# Design review of a minibinder against a TetR/AcrR family regulator

The site on this actinomycete TetR/AcrR family transcriptional regulator posed a problem of fit. Its helices presented a long, largely nonpolar surface, rich in alanine and valine and interrupted by charged and polar groups. Such small side chains offer little to grip, so a binder had to follow the surface closely while accommodating its charges.

Target sequence: MARDTRQRMIAQAALLFRGRGYAGTGIREIAEAAGANRGVIYHHFPGGKAEVATEVLASVDSMVSPAIAAVCATQDPVPAMHAILAATKFVMTGGEQPPGCTVAAITLGAGPDEPALHTLTRDIFRRWRTPFRECLQRNGFDDDTATNLATLLIAGMEGALVLCRAEDTTEPLDQVAAALEHALTRTN

Starting binder, 68 residues: MSEEEKELDEIAEEFMNIYNDGHPLLAVAAEKKKSGKPGFDIEDITEEDMKKGREIAKKNFIEYLKKI

Backbone model:
């Protein structure tokens, strides 16, 4: 009951942050989307929107980080990259929600009075890059090249999502995948 | 199914809607055999593969919910 309501607010907040941005989403909007009254949200989240965002980040990352790690542990770099970017396309095309990354939305929207969100999003983006960097290292790439290409994968994915949203197409994700494949085969 | 199990299932389904088939696709890709193949190819993924991927992703999220 209390867990159900709390988790529903986290789920709805994740969707709203992705679609409307962090700054553009209000506490009352989250409560309404979760089917809760306005007073209930402060009971579950005394710290307000920033506390909700902290829990959203934990929930999103609990799904994404292990999945990236599993793919990178079992695939060579080129197929791992393709799987990650193909999964990103499914987030864009498989629902009624606008394309985007919830973690990026919080990163861009969090203000200077919310430094904990900055730390959390920094750590998440580092956690997402680490398995691919390690996959590259196991496959003969030196440490500097592996670091640069893992950064390019996540930066390219995030940048492609911005373009996909702006252009109403998934084509930018395909273009990033093609450029990355080229880089992955020329460098090694 | 217990009342807690029903609650966790409903919560997990709601979160799975956020990612649609993205997490299931990664679960399928993680289970594909590395040896001797040219690698991941989305055209080789069957509907049966995706059904299994969805079950894996949902189970993993339910396990996360039990820990918190």
């Amino acid at each position: 009951m209390a867990r159900d309501t709390r988790q529903r607010m986290i789920a709805q907040a994740a969707l709203l942050f992705r679609g409307r941005g962090y700054a553009g989403t209000g506490i009352r909007e989250i409560a309404e989307a979760a089917g809760a009254n306005r007073g209930v949200i402060y009971h579950h989240f005394p710290g307000g929107k920033a506390e909700v965002a902290t829990e959203v980040l934990a929930s999103v990352d609990s799904m994404v980080s292990p999945a990236i790690a599993a793919v990178c542990a079992t695939q060579d770099p080129v197929p791992a990259m393709h799987a990650i970017l193909a999964a990103t396309k499914f987030v864009m095309t498989g629902g009624e929600q606008p394309p985007g990354c919830t973690v990026a939305a919080i990163t861009l929207g969090a203000g200077p009075d919310e430094p904990a969100l900055h730390t959390l999003t920094r750590d998440i983006f580092r956690r997402w890059r680490t398995p691919f960097r390690e996959c590259l290292q196991r496959n003969g790439f030196d440490d500097d090249t592996a670091t640069n290409l893992a950064t390019l994968l996540i930066a390219g994915m995030e940048g492609a999502l911005v373009l996909c949203r702006a252009e109403d197409t998934t084509e930018p994700l395909d273009q990033v995948a093609a450029a990355l494949e080229h880089a992955l085969t020329r460098t090694n | 199914m217990s009342e807690e199990e029903k609650e966790l299932d409903e919560i997990a389904e709601e979160f799975m809607n956020i990612y649609n088939d993205g997490h299931p696709l990664l679960a399928v890709a993680a289970e594909k055999k590395k040896s001797g193949k040219p690698g991941f190819d989305i055209e080789d993924i069957t509907e049966e593969d995706m059904k299994k991927g969805r079950e894996i992703a949902k189970k993993n999220f339910i396990e996360y919910l039990k820990k918190i």

All structures and effects of edits described here were inferred from computational predictions, and none was measured.

In the starting model, the binder's first helix lay along the target's N-terminal helix. Its second helix and the following loop covered target residues from M63 to F90, and its third helix reached target Q7, S59, S62 and M63. Each candidate was made from, and compared with, the best design so far, called the template.

1. The edit F61D put a carboxylate in the third helix, in place of a ring that had rested on target M63. For predicted binding to the target, F61D was very harmful. The binder could no longer be placed with confidence, so no new contacts could be assigned. Aspartate probably failed to cover the methionine and brought a charge that was costly to bury. The starting design remained the template.

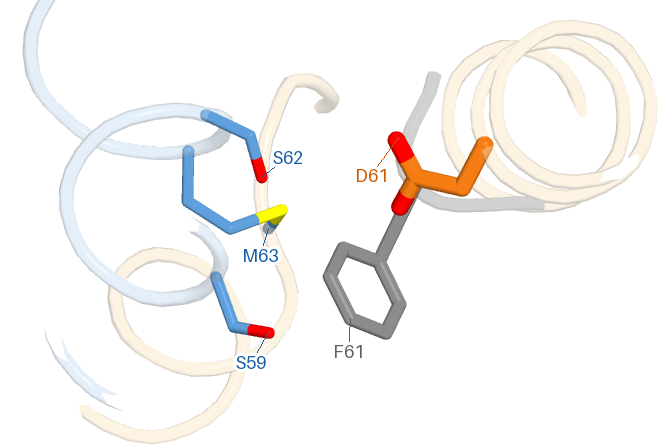
F61D laid onto the earlier design's pose near target S59, S62 and M63, with the old side chain gray, the new one orange and target residues blue. Throughout, dashed lines are the polar contacts of just the one model drawn; only those that persist from model to model count as bonds in the text.

2. The edit F61W exchanged the same phenylalanine, the neighbor of target M63, for a larger aromatic residue. For this variant, modelled binding improved greatly. W61 lay against both S59 and M63 of the target, while binder N60 also reached M63 and binder Y64 formed a hydrogen bond to the backbone of target S59. Some first-helix contacts were lost, including that of binder F15 with S59. The broad indole probably covered this patch more fully, consistent with the poor result for the small, charged aspartate. This candidate became the template.

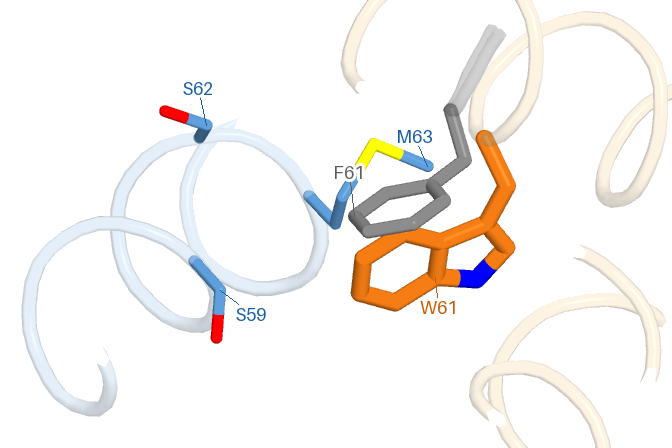
F61W with target S59, S62 and M63.

3. The edit L25I moved the branch point of a second-helix side chain that sat against target A86, A87 and F90. Applied to the template, it was predicted to disfavor binding. I25 kept the same partners, but binder Y19 lost target V64, and backbone hydrogen bonds to target T74 and Q7 disappeared. Branching next to the backbone may have shifted the helix enough to loosen distant contacts. L25 was retained.

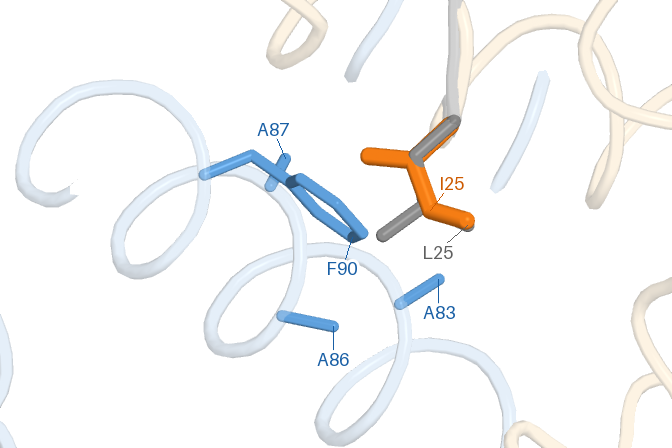
L25I with target A83, A86, A87 and F90.

4. The binder was changed by H23L, early in the second helix, where histidine had touched target M63. What followed for computed binding was enhancement. L23 kept that contact and added target V64. Elsewhere, binder I18 reached target A14, binder M50 met target F90, and binder N20 bonded to the backbone of target V91, although the hydrogen bond to target S59 was lost. Leucine probably suited the methionine and valine surface better than a polar imidazole did. The edit was carried forward.

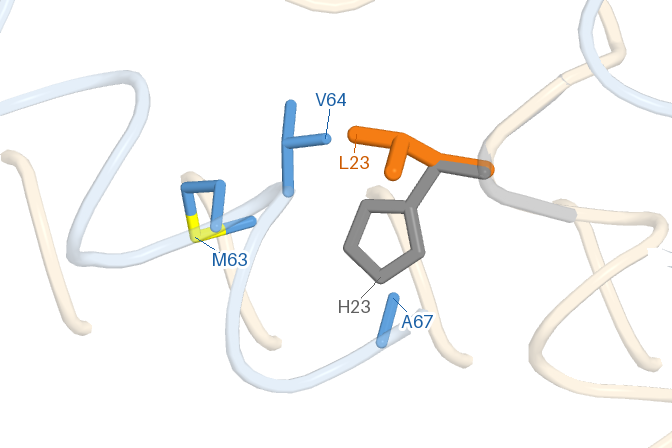
H23L with target M63, V64 and A67.

5. The candidate L23V/F40Y shortened the leucine lying on target M63 and V64 and added a hydroxyl to a loop phenylalanine. That residue had touched target Q75, P79 and A83, with a backbone hydrogen bond to Q75. With these edits, the modelled association seemed to deteriorate sharply. V23 kept only target V64, Y40 kept only target P79, and contacts with target V71, T74 and F90 were lost elsewhere. Valine may have been too short, and the hydroxyl may have fitted poorly on a mostly nonpolar patch, but their effects could not be separated. Neither edit was kept.

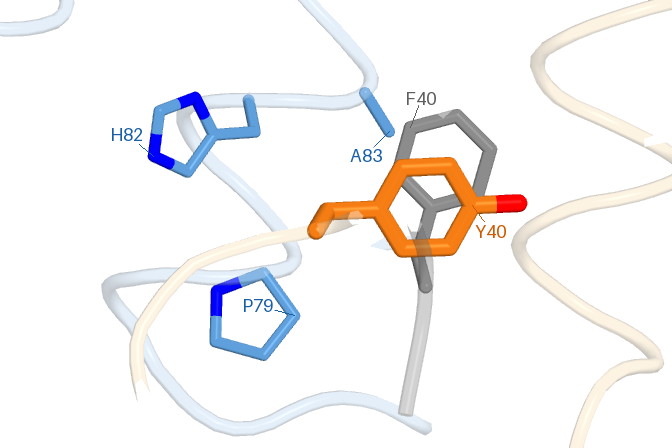
F40Y with target P79, H82 and A83, the old binder laid onto the new pose.

6. The edit A30V enlarged a second-helix residue that touched target A70 and V71 and shared a backbone hydrogen bond with target T74. Per the model, it probably left recognition of the target intact. V30 kept the nonpolar contacts without the hydrogen bond. Binder F40 gained target H82 but no longer leaned on Q75, while binder L26 and A29 drew away from target I84 and V71, respectively. The added bulk seemed to redistribute packing with no net benefit, and the template was unchanged.

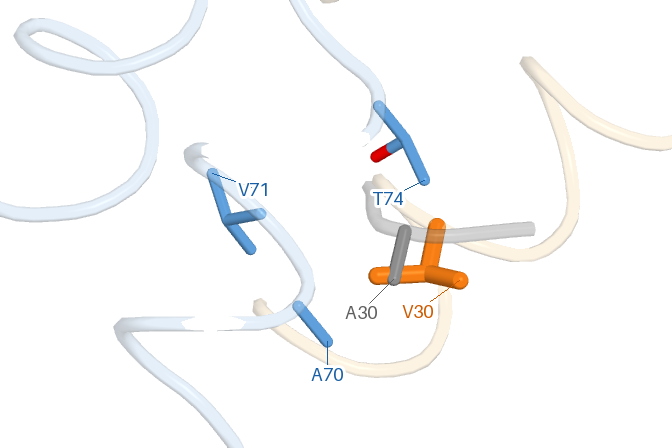
A30V with target A70, V71 and T74.

7. The edit I18T placed a smaller, polar residue in the first helix, where isoleucine had covered target A11, A14 and L15 and made a backbone hydrogen bond with target R18. For binding to the target, I18T was predicted to be harmful. T18 reached only L15, and the adjacent binder residues Y19 and N20 lost their hold on target V91. The shallow alanine surface probably needed the reach and nonpolar bulk of isoleucine, which was retained.

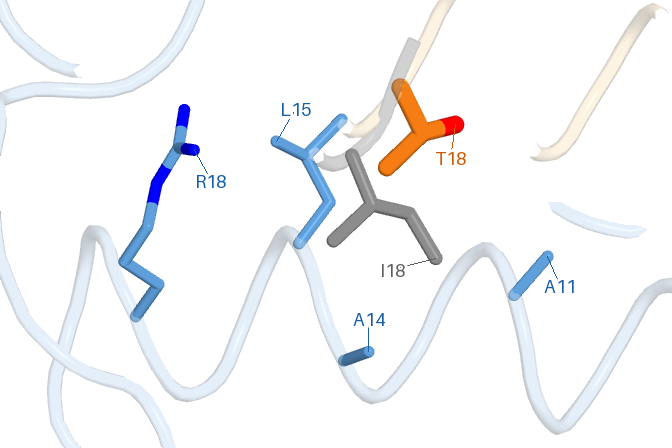
I18T with target A11, A14, L15 and R18.

8. The edit E7P replaced a first-helix glutamate that lay against target D4, a residue of like charge. For this variant, predicted binding persisted essentially unchanged. P7 had no stable partner on the target, and the salt bridge between binder E10 and target R8 disappeared. Relief of charge repulsion may have offset the cost of proline in a helix, or the position may simply have mattered little. The template kept E7.

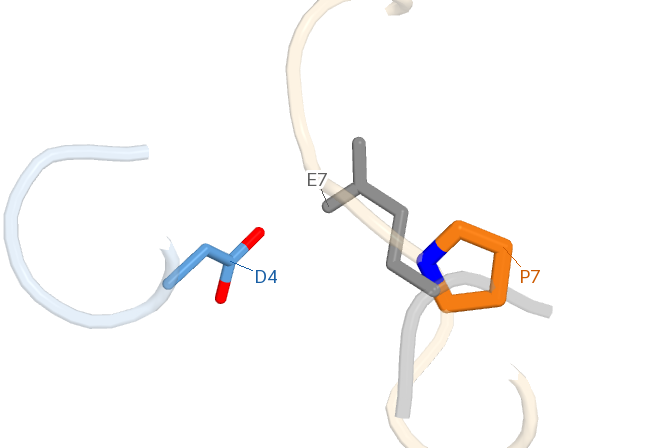
E7P with target D4.

9. The candidate A30V/K32M combined two second-helix edits, at the alanine beside target A70, V71 and T74 and at a lysine that only grazed target Q75. Applied to the template, the pair favored binding in the model. V30 lay on target A70 and V71, M32 found no lasting target contact, and the surrounding shifts matched those of A30V alone. Because that edit had been neutral, the gain seemed to depend on K32M, by itself or together with valine. The contacts did not explain why. Both edits entered the template.

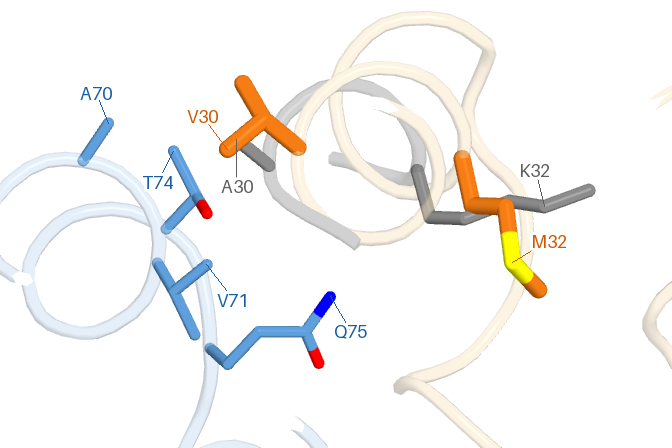
A30V/K32M with target A70, V71, T74 and Q75.

10. The binder was changed by E14L, at a first-helix glutamate that lay along target R8 and formed a salt bridge with it. What followed for predicted binding was no net effect. L14 still touched R8 and also reached target A11. Added nonpolar contact plausibly compensated for the lost ion pair, which is often worth little when exposed to water. The edit was not adopted.

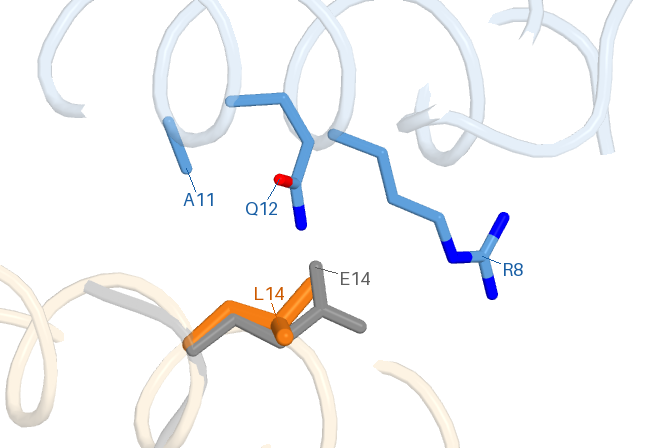
E14L with target R8, A11 and Q12.

11. The edit Y19H put a smaller ring at the end of the first helix, where tyrosine had touched target V64 and V91. With Y19H, the computed association seemed to hold. H19 kept V64 and traded V91 for target V60. Binder F40 gained target A86, while binder I18 lost target A11. Either ring could apparently find a valine surface here, and Y19 stayed in the template.

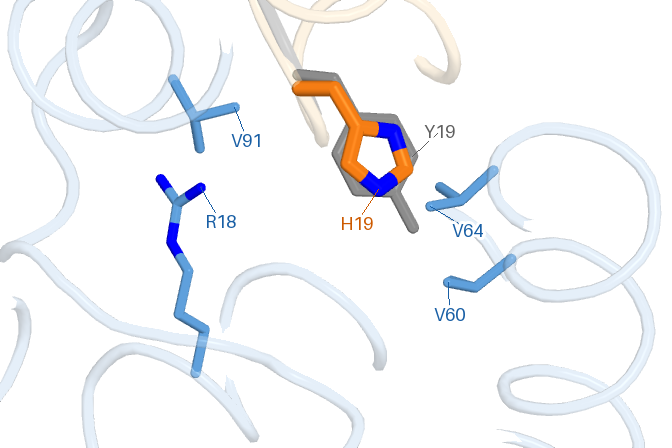
Y19H with target R18, V60, V64 and V91.

12. The edit L65A trimmed a third-helix leucine that rested on target Q7 and made backbone hydrogen bonds with target R3 and Q7. Per the model, it probably impaired recognition of the target. A65 only brushed R3, and binder N60, K66 and I68 lost their respective contacts with target M63, R3 and Q7. A new salt bridge between binder E4 and target R3 did not make up the difference. The leucine side chain likely held the binder's C-terminal end in position for backbone bonding, and it was retained.

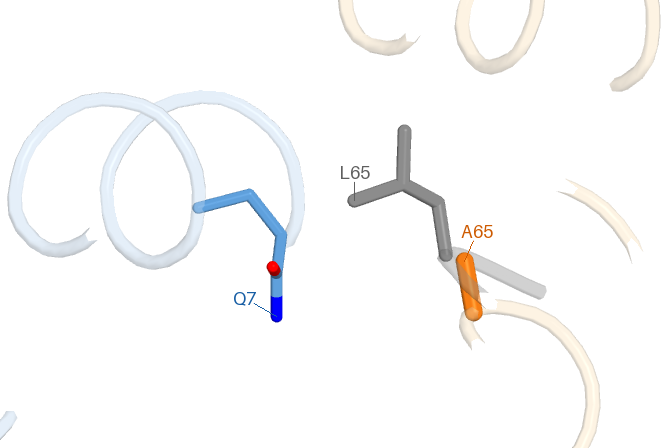
L65A with target Q7.

13. The candidate G39A/D41N altered the loop on both sides of binder F40. Glycine had made glancing contact with target Q75, and aspartate had no regular target partner. For modelled binding, the pair was inconsequential. A39 met target P79 as F40 lost it, and N41 remained unengaged. One loop residue appeared merely to take over a contact from another. Neither edit was carried forward.

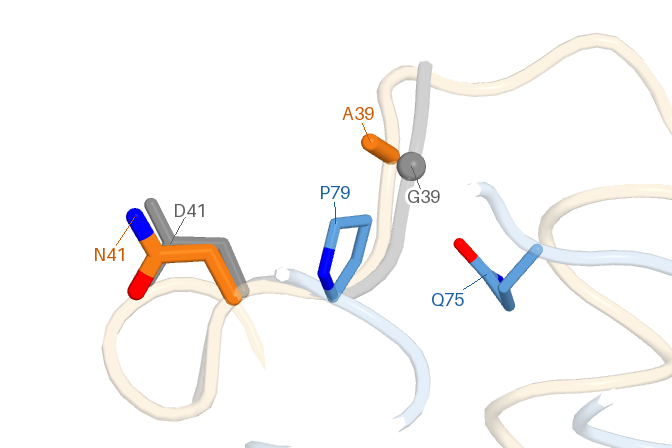
G39A/D41N with target Q75 and P79.

14. The candidate I11L/G39N changed a first-helix isoleucine lying against target D4 and R8, along with the loop glycine near target Q75. For this variant, binding was expected to remain about the same. L11 shifted to target Q7, while N39 touched target D76 and P79 and formed a hydrogen bond with D76. Binder F40 lost P79, and binder L65 lost its backbone bond with Q7. Gains and losses may have cancelled, although neither edit was tried alone. The template was unchanged.

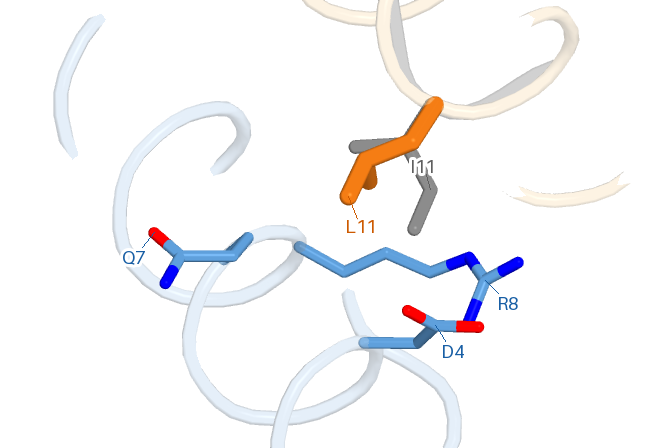
I11L with target D4, Q7 and R8.

15. The edit D21L replaced the aspartate at the start of the second helix, which had rested against target F90. Applied to the template, it disfavored predicted binding. L21 touched target V64 instead. Binder Y19 moved from V64 toward target A11, A14 and R18, and binder I18 lost A14. Aspartate often stabilizes the start of a helix, so its removal may have rearranged the turn between the first two helices. D21 was retained.

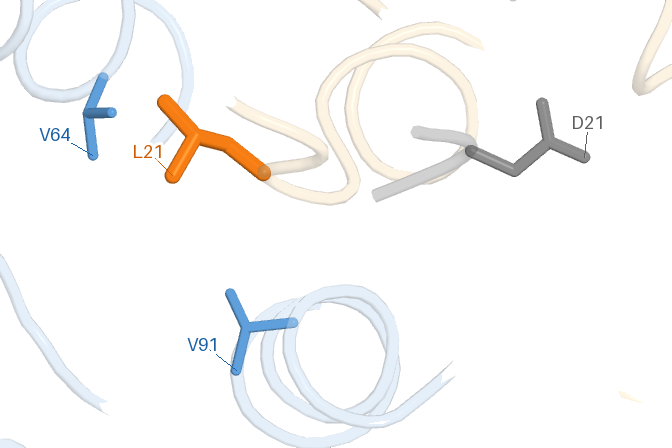
D21L with target V64 and V91, the old binder laid onto the new pose.

The best design was candidate 9, which carried H23L/A30V/K32M/F61W. Its predicted binding was far better than that of the start, and its interface was modelled with confidence.

Final sequence: MSEEEKELDEIAEEFMNIYNDGLPLLAVAVEMKKSGKPGFDIEDITEEDMKKGREIAKKNWIEYLKKI

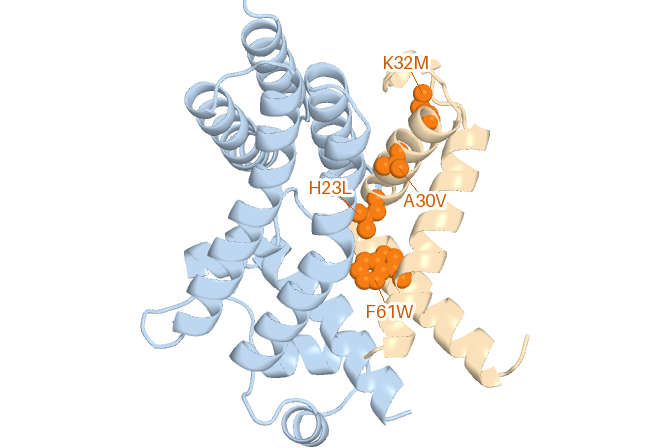
The whole final complex, with the target pale blue, the binder pale orange and the side chains that differ from the start as orange spheres.

Overall, the predictions favored well-fitted nonpolar side chains along this target. Around target M63 and V64, they preferred a large aromatic residue at binder position 61 and leucine at 23. They also favored keeping binder I18 over target A11, A14 and L15, binder L25 against target A86, A87 and F90, and binder L65 on target Q7. Binder F40 covered target P79, H82 and A83, although its contribution was never isolated. Valine at binder position 30 helped only in company with methionine at 32, for reasons that remained unclear.

Binder positions 7, 11, 14, 19, 39 and 41 tolerated the edits tried, and the salt bridge from binder E14 appeared replaceable by nonpolar contact. The predictions argued against a small charged residue at binder position 61, smaller side chains at 18 or 65, branching next to the backbone at 25, and the L23V/F40Y pair. Added hydrophobicity did not help everywhere: at binder position 21, where the second helix began, they favored aspartate over leucine.